# Mutating an antibody Fv against a DUF4351 protein

A glutamine projects from a helix, with acidic residues nearby, in the site this antibody Fv addresses. The target is a DUF4351 domain-containing protein from a Poribacteria bacterium.

Target: MRESKFYQRQMEKAARETTLKNTLTVLNRKFPAEAVNALTSEMQNIDDLQRLEQLLIAAAEARNLDTFTQMLHESEPVGRQQAAN

Starting Fv: VH: DVQLQESGPSLVKPSQTLSLTCSVTGDSITNDSWSWIRKFPGNRLEYMGYVSYRGRTRYNPSLKSRISITRDTSKNQYYLDLNSVTTEDTATYYCANGPFAYWGQGTLVTVSA VL: DIVLTQSPATLSVTPGNSVSLSCRASQSVSKLLHWYQQKSHESPRLLIKYTTYRLSGIPSRFRGRGRGTRFRLSINSVETEDFGMYFCQQIYRFPYTFGGGTKLEIK

The predicted pose of the binder on its target:
């Protein structure tokens, strides 16, 4: 029996909200809160869970907020962790 | 301590491709993003584009059809190619890291017949 | 593109006096704005990141403030080594544009 369409949408919403919170938590531990706050509204508008998960990885890997900001502003997903050589 | 050094020709003829190399020492280029910036006569700075630590590129729309930024992680270098140059591309070219804390010394490229 | 307008274009000051340099953005860049000094024949030197964060080795007489569209760089008690060009840069929205610069010169 398939789950209801409503239940699936609620599960996806919860996953996006959790992933966003975790991303902001990582950023706020590493970078100035006022600079991170400038990016929050842009991140809240992302509805693709895969992209949010890729941004969480980018937040963990970035050595500076400028690099994370560049990844956030790219039009493609940031999931290419094996970057071209 | 991270150091960046631009290298390449100082004179390029119109319609040719301007090609520059940035050599990076003191850190791996896979640990940061890397930018090209140029300064025109008259002190105007233009952000040209970057290659990210994952190898992705983004270019200033004003240059999108002419610019290419690439890297060679084995040589710890990244490159600028600017096609079809005109005298308006005469500028000092700088390489810089992602947070802009480290810059090369800059190299003046003159585009002249 | 976000346009950054720096004023004045040239600022003449006697060493020991204080100055304030202005940078105005065509749209909000929140606090994602950097300040640079560039002396003749040198590369730009990053002074302040994210409006207020002074880098290690930068004298405390340099202070940044602002938010949104209006930013200032203050230099208290200008020293002879401070003369040169000053640029602002926004890193809020690609392309990461620079202001036109303010030349700080001896009066």
């Amino acid at each position: 029996m398939r789950e209801s369409k409503f239940y699936q949408r609620q599960m996806e919403k919860a996953a996006r909200e959790t992933t966003l919170k975790n991303t902001l938590t990582v950023l706020n531990r590493k970078f100035p809160a006022e600079a991170v706050n400038a990016l929050t509204s842009e991140m809240q508008n992302i509805d693709d869970l895969q992209r949010l998960e890729q941004l969480l990885i980018a937040a963990a890997e970035a050595r500076n907020l400028d690099t994370f900001t560049q990844m956030l502003h790219e039009s493609e997903p940031v999931g290419r962790q094996q970057a071209a050589n | 301590d991270v150091q960046l050094q631009e290298s390449g020709p100082s004179l390029v003829k119109p319609s040719q491709t301007l090609s520059l190399t940035c050599s990076v020492t003191g850190d791996s280029i896979t640990n940061d993003s890397w930018s090209w910036i140029r300064k025109f006569p008259g002190n105007r700075l233009e952000y040209m584009g970057y290659v990210s630590y994952r190898g992705r590129t983004r270019y200033n729309p004003s240059l999108k059809s002419r610019i290419s930024i690439t890297r060679d992680t084995s040589k710890n270098q990244y490159y600028l190619d600017l096609n079809s140059v005109t005298t308006e591309d005469t500028a000092t070219y700088y390489c810089a890291n992602g947070p802009f804390a480290y810059w090369g010394q800059g190299t003046l490229v003159t585009v002249s017949a | 593109d976000i346009v950054l307008t720096q004023s004045p274009a040239t600022l003449s000051v006697t060493p020991g006096n204080s100055v304030s340099l202005s940078c105005r953005a065509s749209q909000s860049v929140s606090k994602l704005l950097h300040w640079y000094q560039q002396k003749s024949h040198e590369s730009p030197r990053l002074l302040i990141k994210y409006t207020t964060y002074r880098l290690s080795g930068i004298p405390s007489r340099f202070r940044g403030r602002g938010r949104g569209t209006r930013f200032r760089l203050s230099i208290n008690s200008v020293e002879t080594e401070d003369f040169g060009m000053y640029f602002c840069q926004q890193i809020y929205r690609f392309p990461y544009t620079f202001g036109g610069g303010t030349k700080l010169e001896i009066k």

All structures and outcomes here are computed, so real binding may differ. Numbering is sequential along each chain. Each round is compared with the reference, the best design so far, initially the starting Fv.

## Round 1: heavy-chain D32W + R54N

What happens when CDR-H1 and CDR-H2 each lose a charge?

Prediction: The variant ranks far worse. In the reference, heavy-chain Asp32 hydrogen-bonds to target Thr67, while Arg54 forms a salt bridge with target Glu61 and rests against Met71. The variant cannot be placed reliably; tryptophan's bulk or the missing positive charge could be responsible.

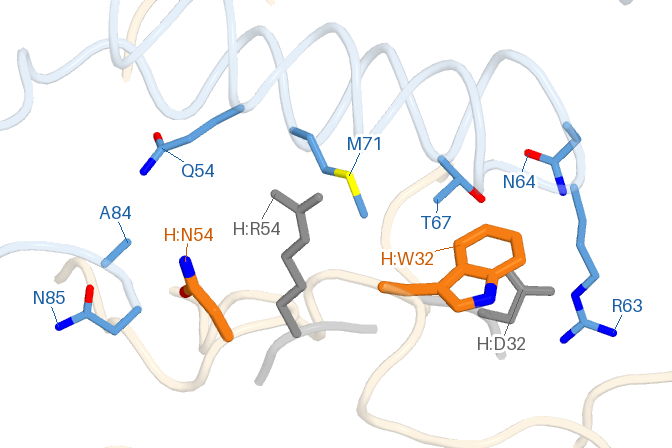
Heavy-chain D32W and R54N near target Thr67 and Met71, with old side chains gray, new ones orange and target residues blue. The close-ups each come from a single predicted structure, whose polar contacts are dashed; the text follows the consensus of the predictions, so the two can differ.

## Round 2: heavy-chain N31L + Y50S

How do leucine and serine fare here?

Prediction: Predicted binding is greatly reduced. Heavy-chain Asn31 lies against target Arg63, and Tyr50 hydrogen-bonds to target Glu74 and the Gln70 backbone. Serine probably lacks tyrosine's reach, though the variant's position is uncertain.

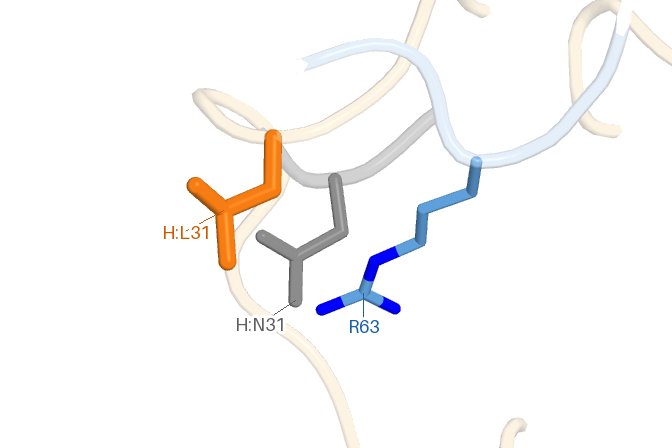
Heavy-chain N31L beside target Arg63.

## Round 3: heavy-chain R56L + light-chain Y96Q

What follows from changing CDR-H2 and CDR-L3 together?

Prediction: This is a poorer predicted binder. Leucine cannot reproduce the salt bridge from heavy-chain Arg56 to target Glu76, and glutamine removes the light-chain ring lying against target Gln70. No dependable arrangement emerges to distinguish these effects.

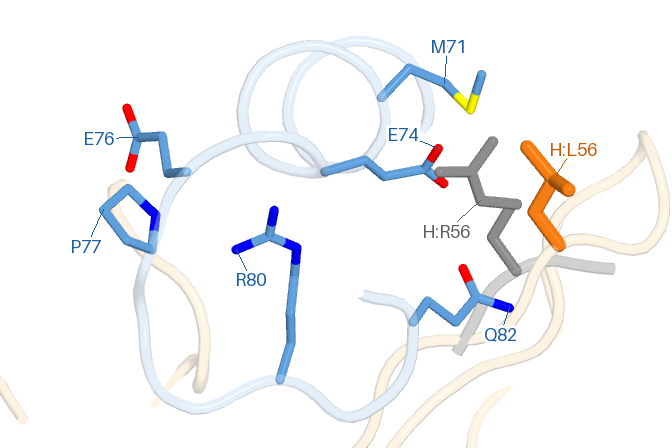
Heavy-chain R56L near target Glu74 and Glu76.

## Round 4: heavy-chain D27E + light-chain R93K

What if both mutations preserve charge?

Prediction: The pair is predicted to be very damaging. Heavy-chain Asp27 pairs with target Arg63, while light-chain Arg93 only grazes target His73. Side-chain geometry may matter, but the variant's placement is unresolved and the contacts do not explain so large a drop.

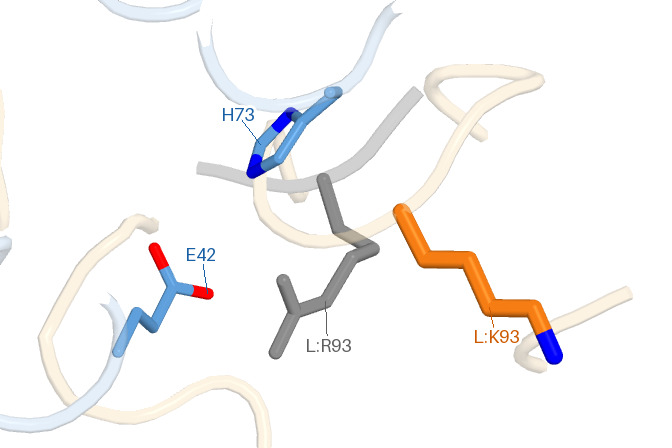
Light-chain R93K near target Glu42 and His73.

## Round 5: heavy-chain N31D + light-chain Y50H

What do aspartate and histidine bring?

Prediction: The design ranks much worse, with no trustworthy placement. Heavy-chain Asp31 could in principle complement target Arg63. However, light-chain Tyr50 contacts target Ala35 and Leu65 and hydrogen-bonds to Asp66, a combination the shorter histidine may not manage.

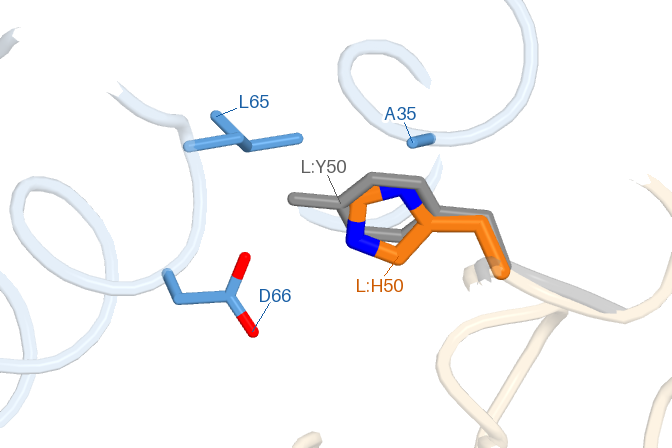
Light-chain Y50H, overlaid on the reference pose, near target Ala35, Leu65 and Asp66.

## Round 6: heavy-chain D32N + G98I

How does an amide in CDR-H1 combine with isoleucine in CDR-H3?

Prediction: Predicted binding is sharply reduced, and the complex is poorly defined. Asparagine might alter the hydrogen bond from heavy-chain Asp32 to target Thr67. Gly98 brushes target Asp66 and Gln70, so a branched side chain could crowd them.

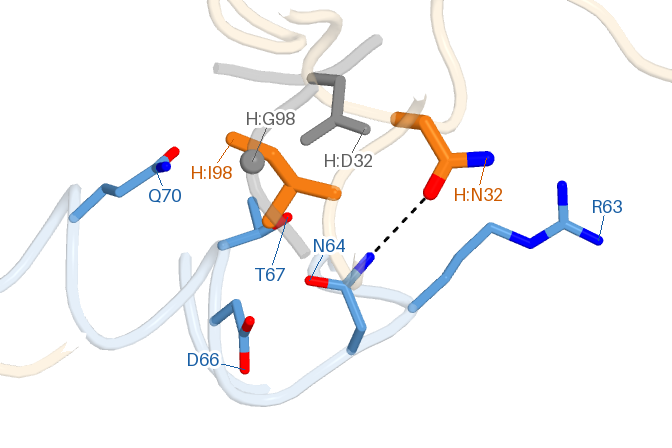
Heavy-chain D32N and G98I near target Asp66, Thr67 and Gln70.

## Round 7: heavy-chain R54F + F100N

What if CDR-H2 gains a ring and CDR-H3 loses one?

Prediction: The variant ranks worse, and its docking is uncertain. Heavy-chain Phe54 might still lie against target Met71 but cannot form arginine's salt bridge with Glu61. Heavy-chain Phe100 has little contact to lose, only skimming target Asp66.

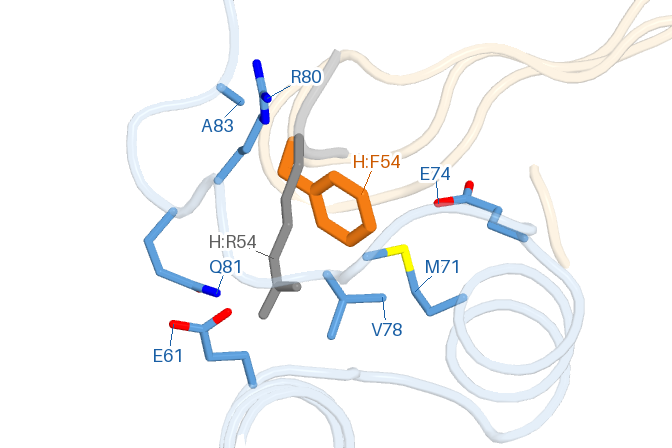
Heavy-chain R54F, overlaid on the reference pose, near target Glu61 and Met71.

## Round 8: heavy-chain N31R + F100L

How do arginine and leucine compare with the originals?

Prediction: The variant is a better predicted binder and becomes the reference. Heavy-chain Arg31, like the asparagine before it, lies against target Arg63, despite their like charges. Leu100 makes no consistent target contact, but neighbouring Pro99 now touches target Asp66. CDR-H3 may settle more favorably, although neither mutation can be credited alone.

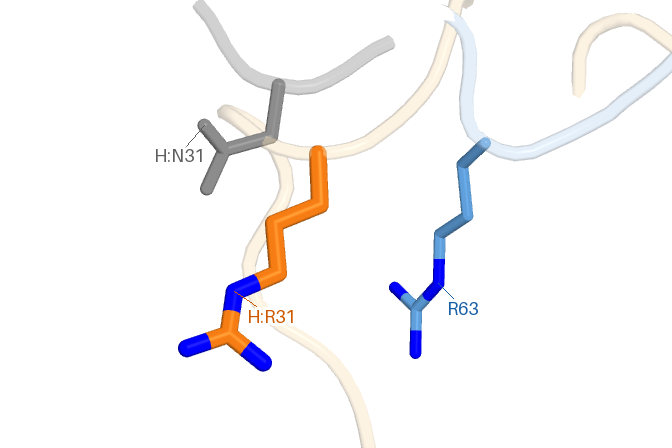
Heavy-chain N31R beside target Arg63.

## Round 9: heavy-chain S33M + light-chain Y92P

What is the effect of methionine paired with proline?

Prediction: The design ranks far worse and has no reliable placement. Methionine removes the hydroxyl through which heavy-chain Ser33 hydrogen-bonds to target Gln70. Proline may distort the light-chain backbone where Tyr92 bonds to target His73.

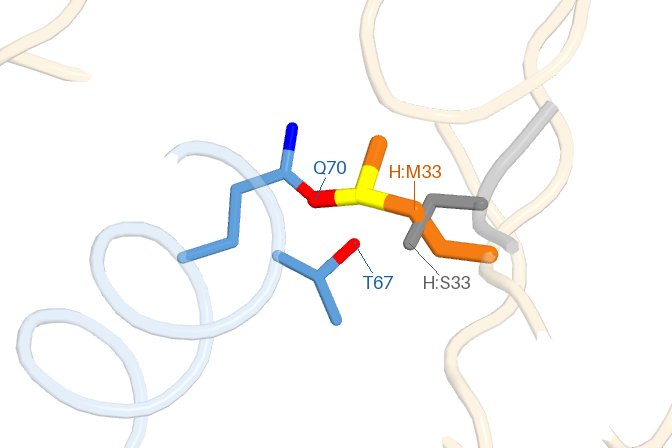
Heavy-chain S33M near target Thr67 and Gln70.

## Round 10: heavy-chain R58I + light-chain T52H

What happens when both CDR2 loops change?

Prediction: Predicted binding is reduced. Heavy-chain Ile58 rests on target Glu74, which arginine only grazes in the current reference, and light-chain Ile91 gains contact with target Thr69. Light-chain His52, however, loses threonine's hydrogen bond to target Glu34, perhaps outweighing the added packing.

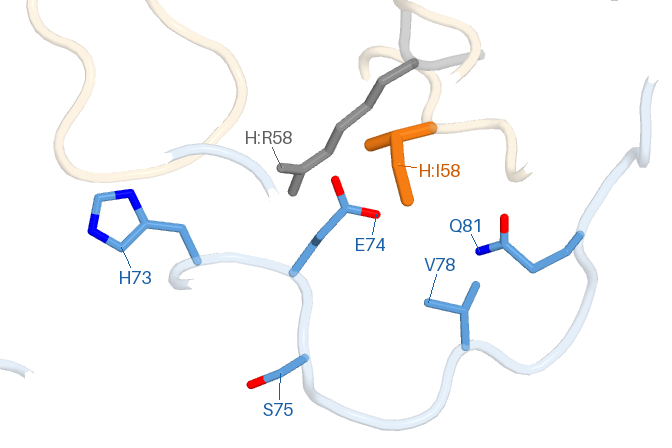
Heavy-chain R58I near target His73 and Glu74.

## Round 11: heavy-chain S33N + light-chain Y96E

How does an amide fare alongside a new acid?

Prediction: The pair is predicted to be advantageous and is carried forward. Heavy-chain Asn33 keeps serine's hydrogen bond to target Gln70 and adds contact with Thr67. Light-chain Glu96 hydrogen-bonds to Gln70, where tyrosine only packed, and heavy-chain Tyr47 joins in. Glutamine's amide both donates and accepts hydrogen bonds, so this richer network plausibly explains the gain.

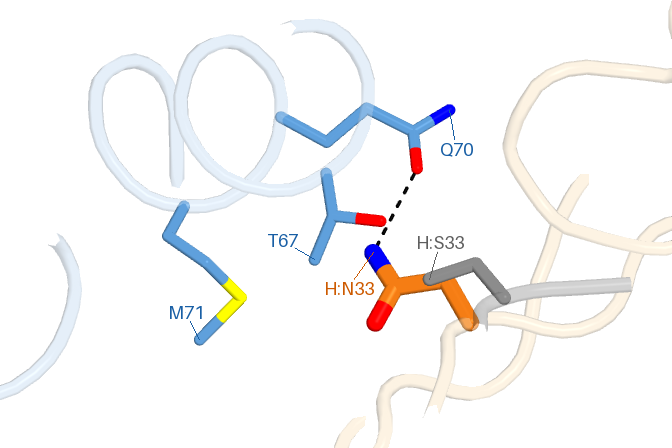
Heavy-chain S33N near target Thr67, Gln70 and Met71.

## Round 12: heavy-chain N33L + light-chain K31T

What comes of mutating both CDR1 loops?

Prediction: This is a much poorer predicted binder, with an uncertain orientation. Leucine resembles heavy-chain Asn33 in size but cannot hydrogen-bond to target Gln70. Threonine cannot supply the salt bridge that light-chain Lys31 now makes with target Glu34.

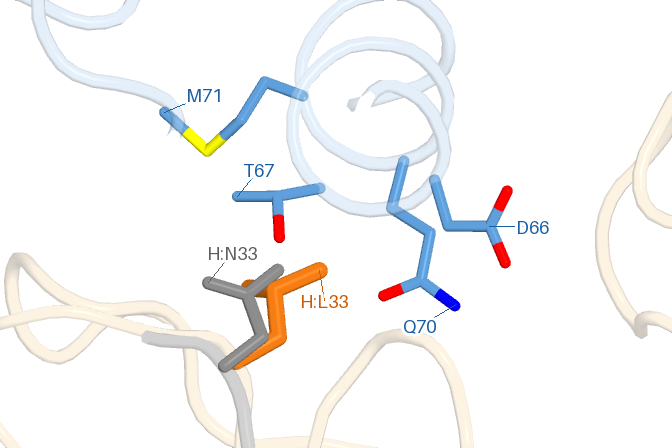
Heavy-chain N33L near target Thr67 and Gln70.

## Round 13: heavy-chain R31N + N33S

What if two positions return to their starting residues?

Prediction: The variant ranks far worse, and no convincing complex forms in the model. The reversions shorten the heavy-chain side chains facing target Arg63, Thr67 and Gln70. Both residues dock in the starting Fv, so their suitability may depend on the retained heavy-chain Leu100 and light-chain Glu96.

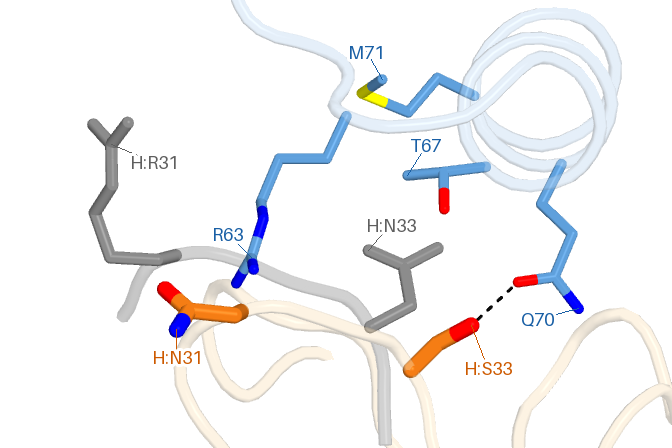
Heavy-chain R31N and N33S near target Arg63, Thr67 and Gln70.

## Round 14: heavy-chain P99L + light-chain S30I

How are two larger aliphatic side chains received?

Prediction: They are predicted to be highly damaging. Heavy-chain Pro99 sits against target Asn64 and Asp66, and light-chain Ser30 against target Ala38. Either replacement could overfill its space, though the variant's placement is too uncertain to tell.

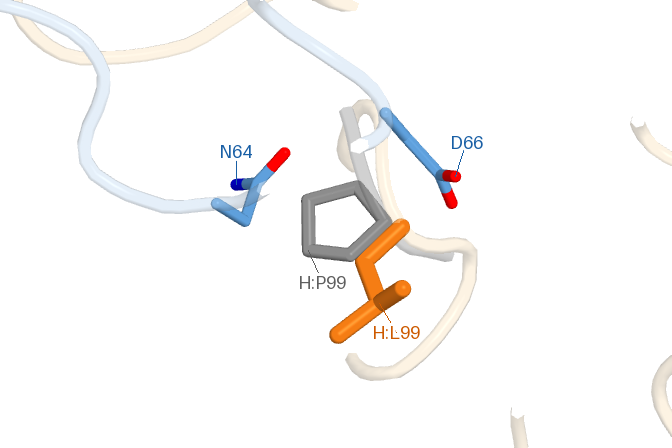
Heavy-chain P99L near target Asn64 and Asp66.

## Round 15: heavy-chain R54D + R58K

What follows from replacing two CDR-H2 arginines?

Prediction: Predicted binding is greatly reduced, leaving the docking unresolved. Heavy-chain Asp54 would probably repel target Glu61, arginine's salt-bridge partner. Lys58 keeps its charge but may not reproduce arginine's hydrogen bond to the target His73 backbone in this reference.

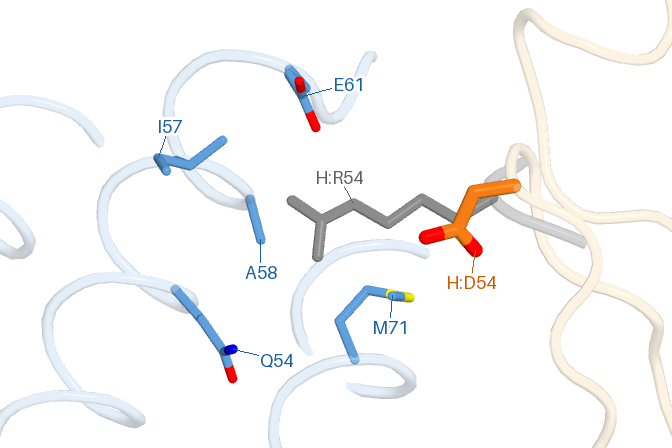
Heavy-chain R54D, overlaid on the reference pose, near target Glu61 and Met71.

## Round 16: heavy-chain Y53L + P99G

What happens when two rings are removed?

Prediction: The design ranks far better and becomes the reference. Heavy-chain Leu53 still packs against target Glu61 and Met71, giving up tyrosine's Glu61 hydrogen bond and Thr67 contact. Gly99 only brushes target Asn64 and Asp66, where proline sat firmly. Lost contacts do not explain the gain; less crowding or a freer CDR-H3 might.

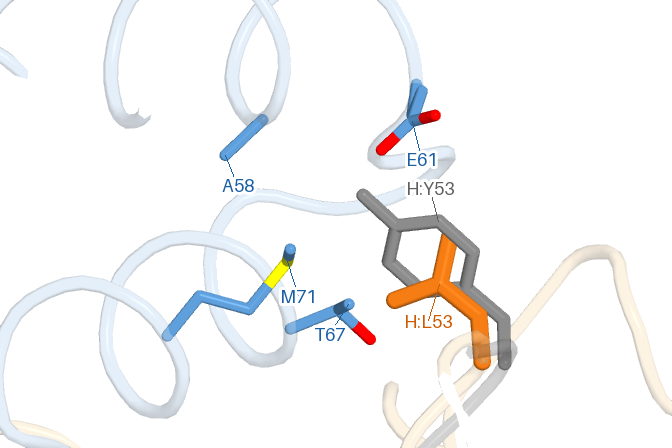
Heavy-chain Y53L near target Glu61, Thr67 and Met71.

## Round 17: heavy-chain Y50R + R54K

How does CDR-H2 respond to more positive charge?

Prediction: The variant is a far poorer predicted binder. Heavy-chain Arg50 turns tyrosine's hydrogen bond with target Glu74 into a salt bridge, and Lys54 keeps the Glu61 bridge but loses Met71. The Fv shifts, gaining some contacts, including a light-chain Lys49 bridge to target Asp66. It also loses heavy-chain contacts from Tyr47 to Gln70, Asn33 to Thr67 and Leu53 to Glu61, suggesting that extra charge pairs cannot replace fit.

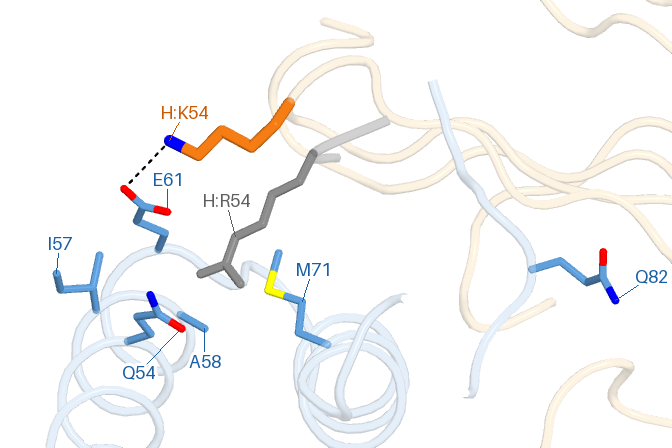
Heavy-chain R54K near target Glu61 and Met71.

## Round 18: heavy-chain L53M + light-chain Y50N

What do methionine and asparagine do here?

Prediction: The design ranks much worse. Heavy-chain Met53 preserves leucine's contacts with target Glu61 and Met71. Light-chain Asn50 keeps only target Ala35, losing tyrosine's packing on Pro32 and Leu65 and its hydrogen bonds to Asp66 and the Leu65 backbone. That loss is the likelier cause.

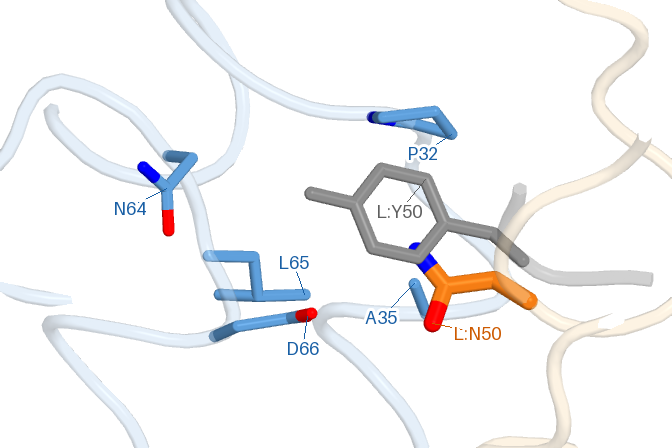
Light-chain Y50N near target Pro32, Ala35, Leu65 and Asp66.

## What this target wants

The best design comes from round 16 and ranks far better than the start, with a confidently modelled interface. It carries heavy-chain N31R + S33N + Y53L + P99G + F100L and light-chain Y96E.

Final Fv: VH: DVQLQESGPSLVKPSQTLSLTCSVTGDSITRDNWSWIRKFPGNRLEYMGYVSLRGRTRYNPSLKSRISITRDTSKNQYYLDLNSVTTEDTATYYCANGGLAYWGQGTLVTVSA VL: DIVLTQSPATLSVTPGNSVSLSCRASQSVSKLLHWYQQKSHESPRLLIKYTTYRLSGIPSRFRGRGRGTRFRLSINSVETEDFGMYFCQQIYRFPETFGGGTKLEIK

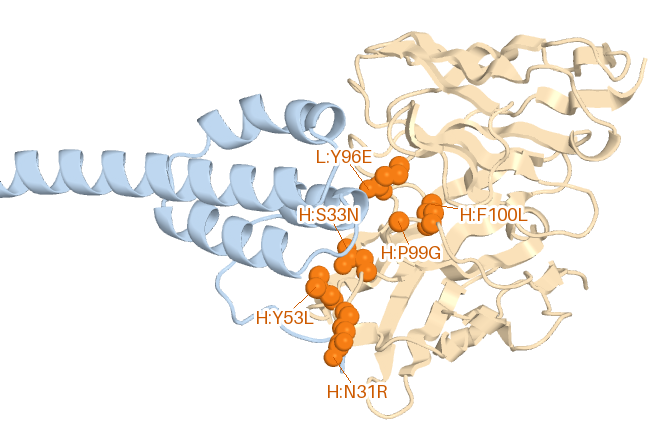
The final complex, with the target pale blue, the binder pale orange and side chains that differ from the start as orange spheres.

Since mutations come in pairs, individual preferences are inferences. The predictions favor surrounding target Gln70 with hydrogen-bonding partners: heavy-chain Asn33 and Tyr47 and light-chain Glu96. They favor tyrosine at position 50 of both chains, the heavy-chain one reaching target Gln70 and Glu74, the light-chain one Leu65 and Asp66.

Charged anchors flank this center. Heavy-chain Arg54 and Arg56 meet target Glu61 and Glu76, light-chain Lys31 meets Glu34, and heavy-chain Asp27 meets Arg63. Heavy-chain Arg31 also lies against Arg63, Asp32 hydrogen-bonds to Thr67, and Leu53 offers compact nonpolar packing on Met71.

The predictions disfavor hydrophobic residues at heavy-chain 33, added bulk at heavy-chain 98 and 99, and replacing either Tyr50 or heavy-chain Arg54, even where the substitute preserves a salt bridge.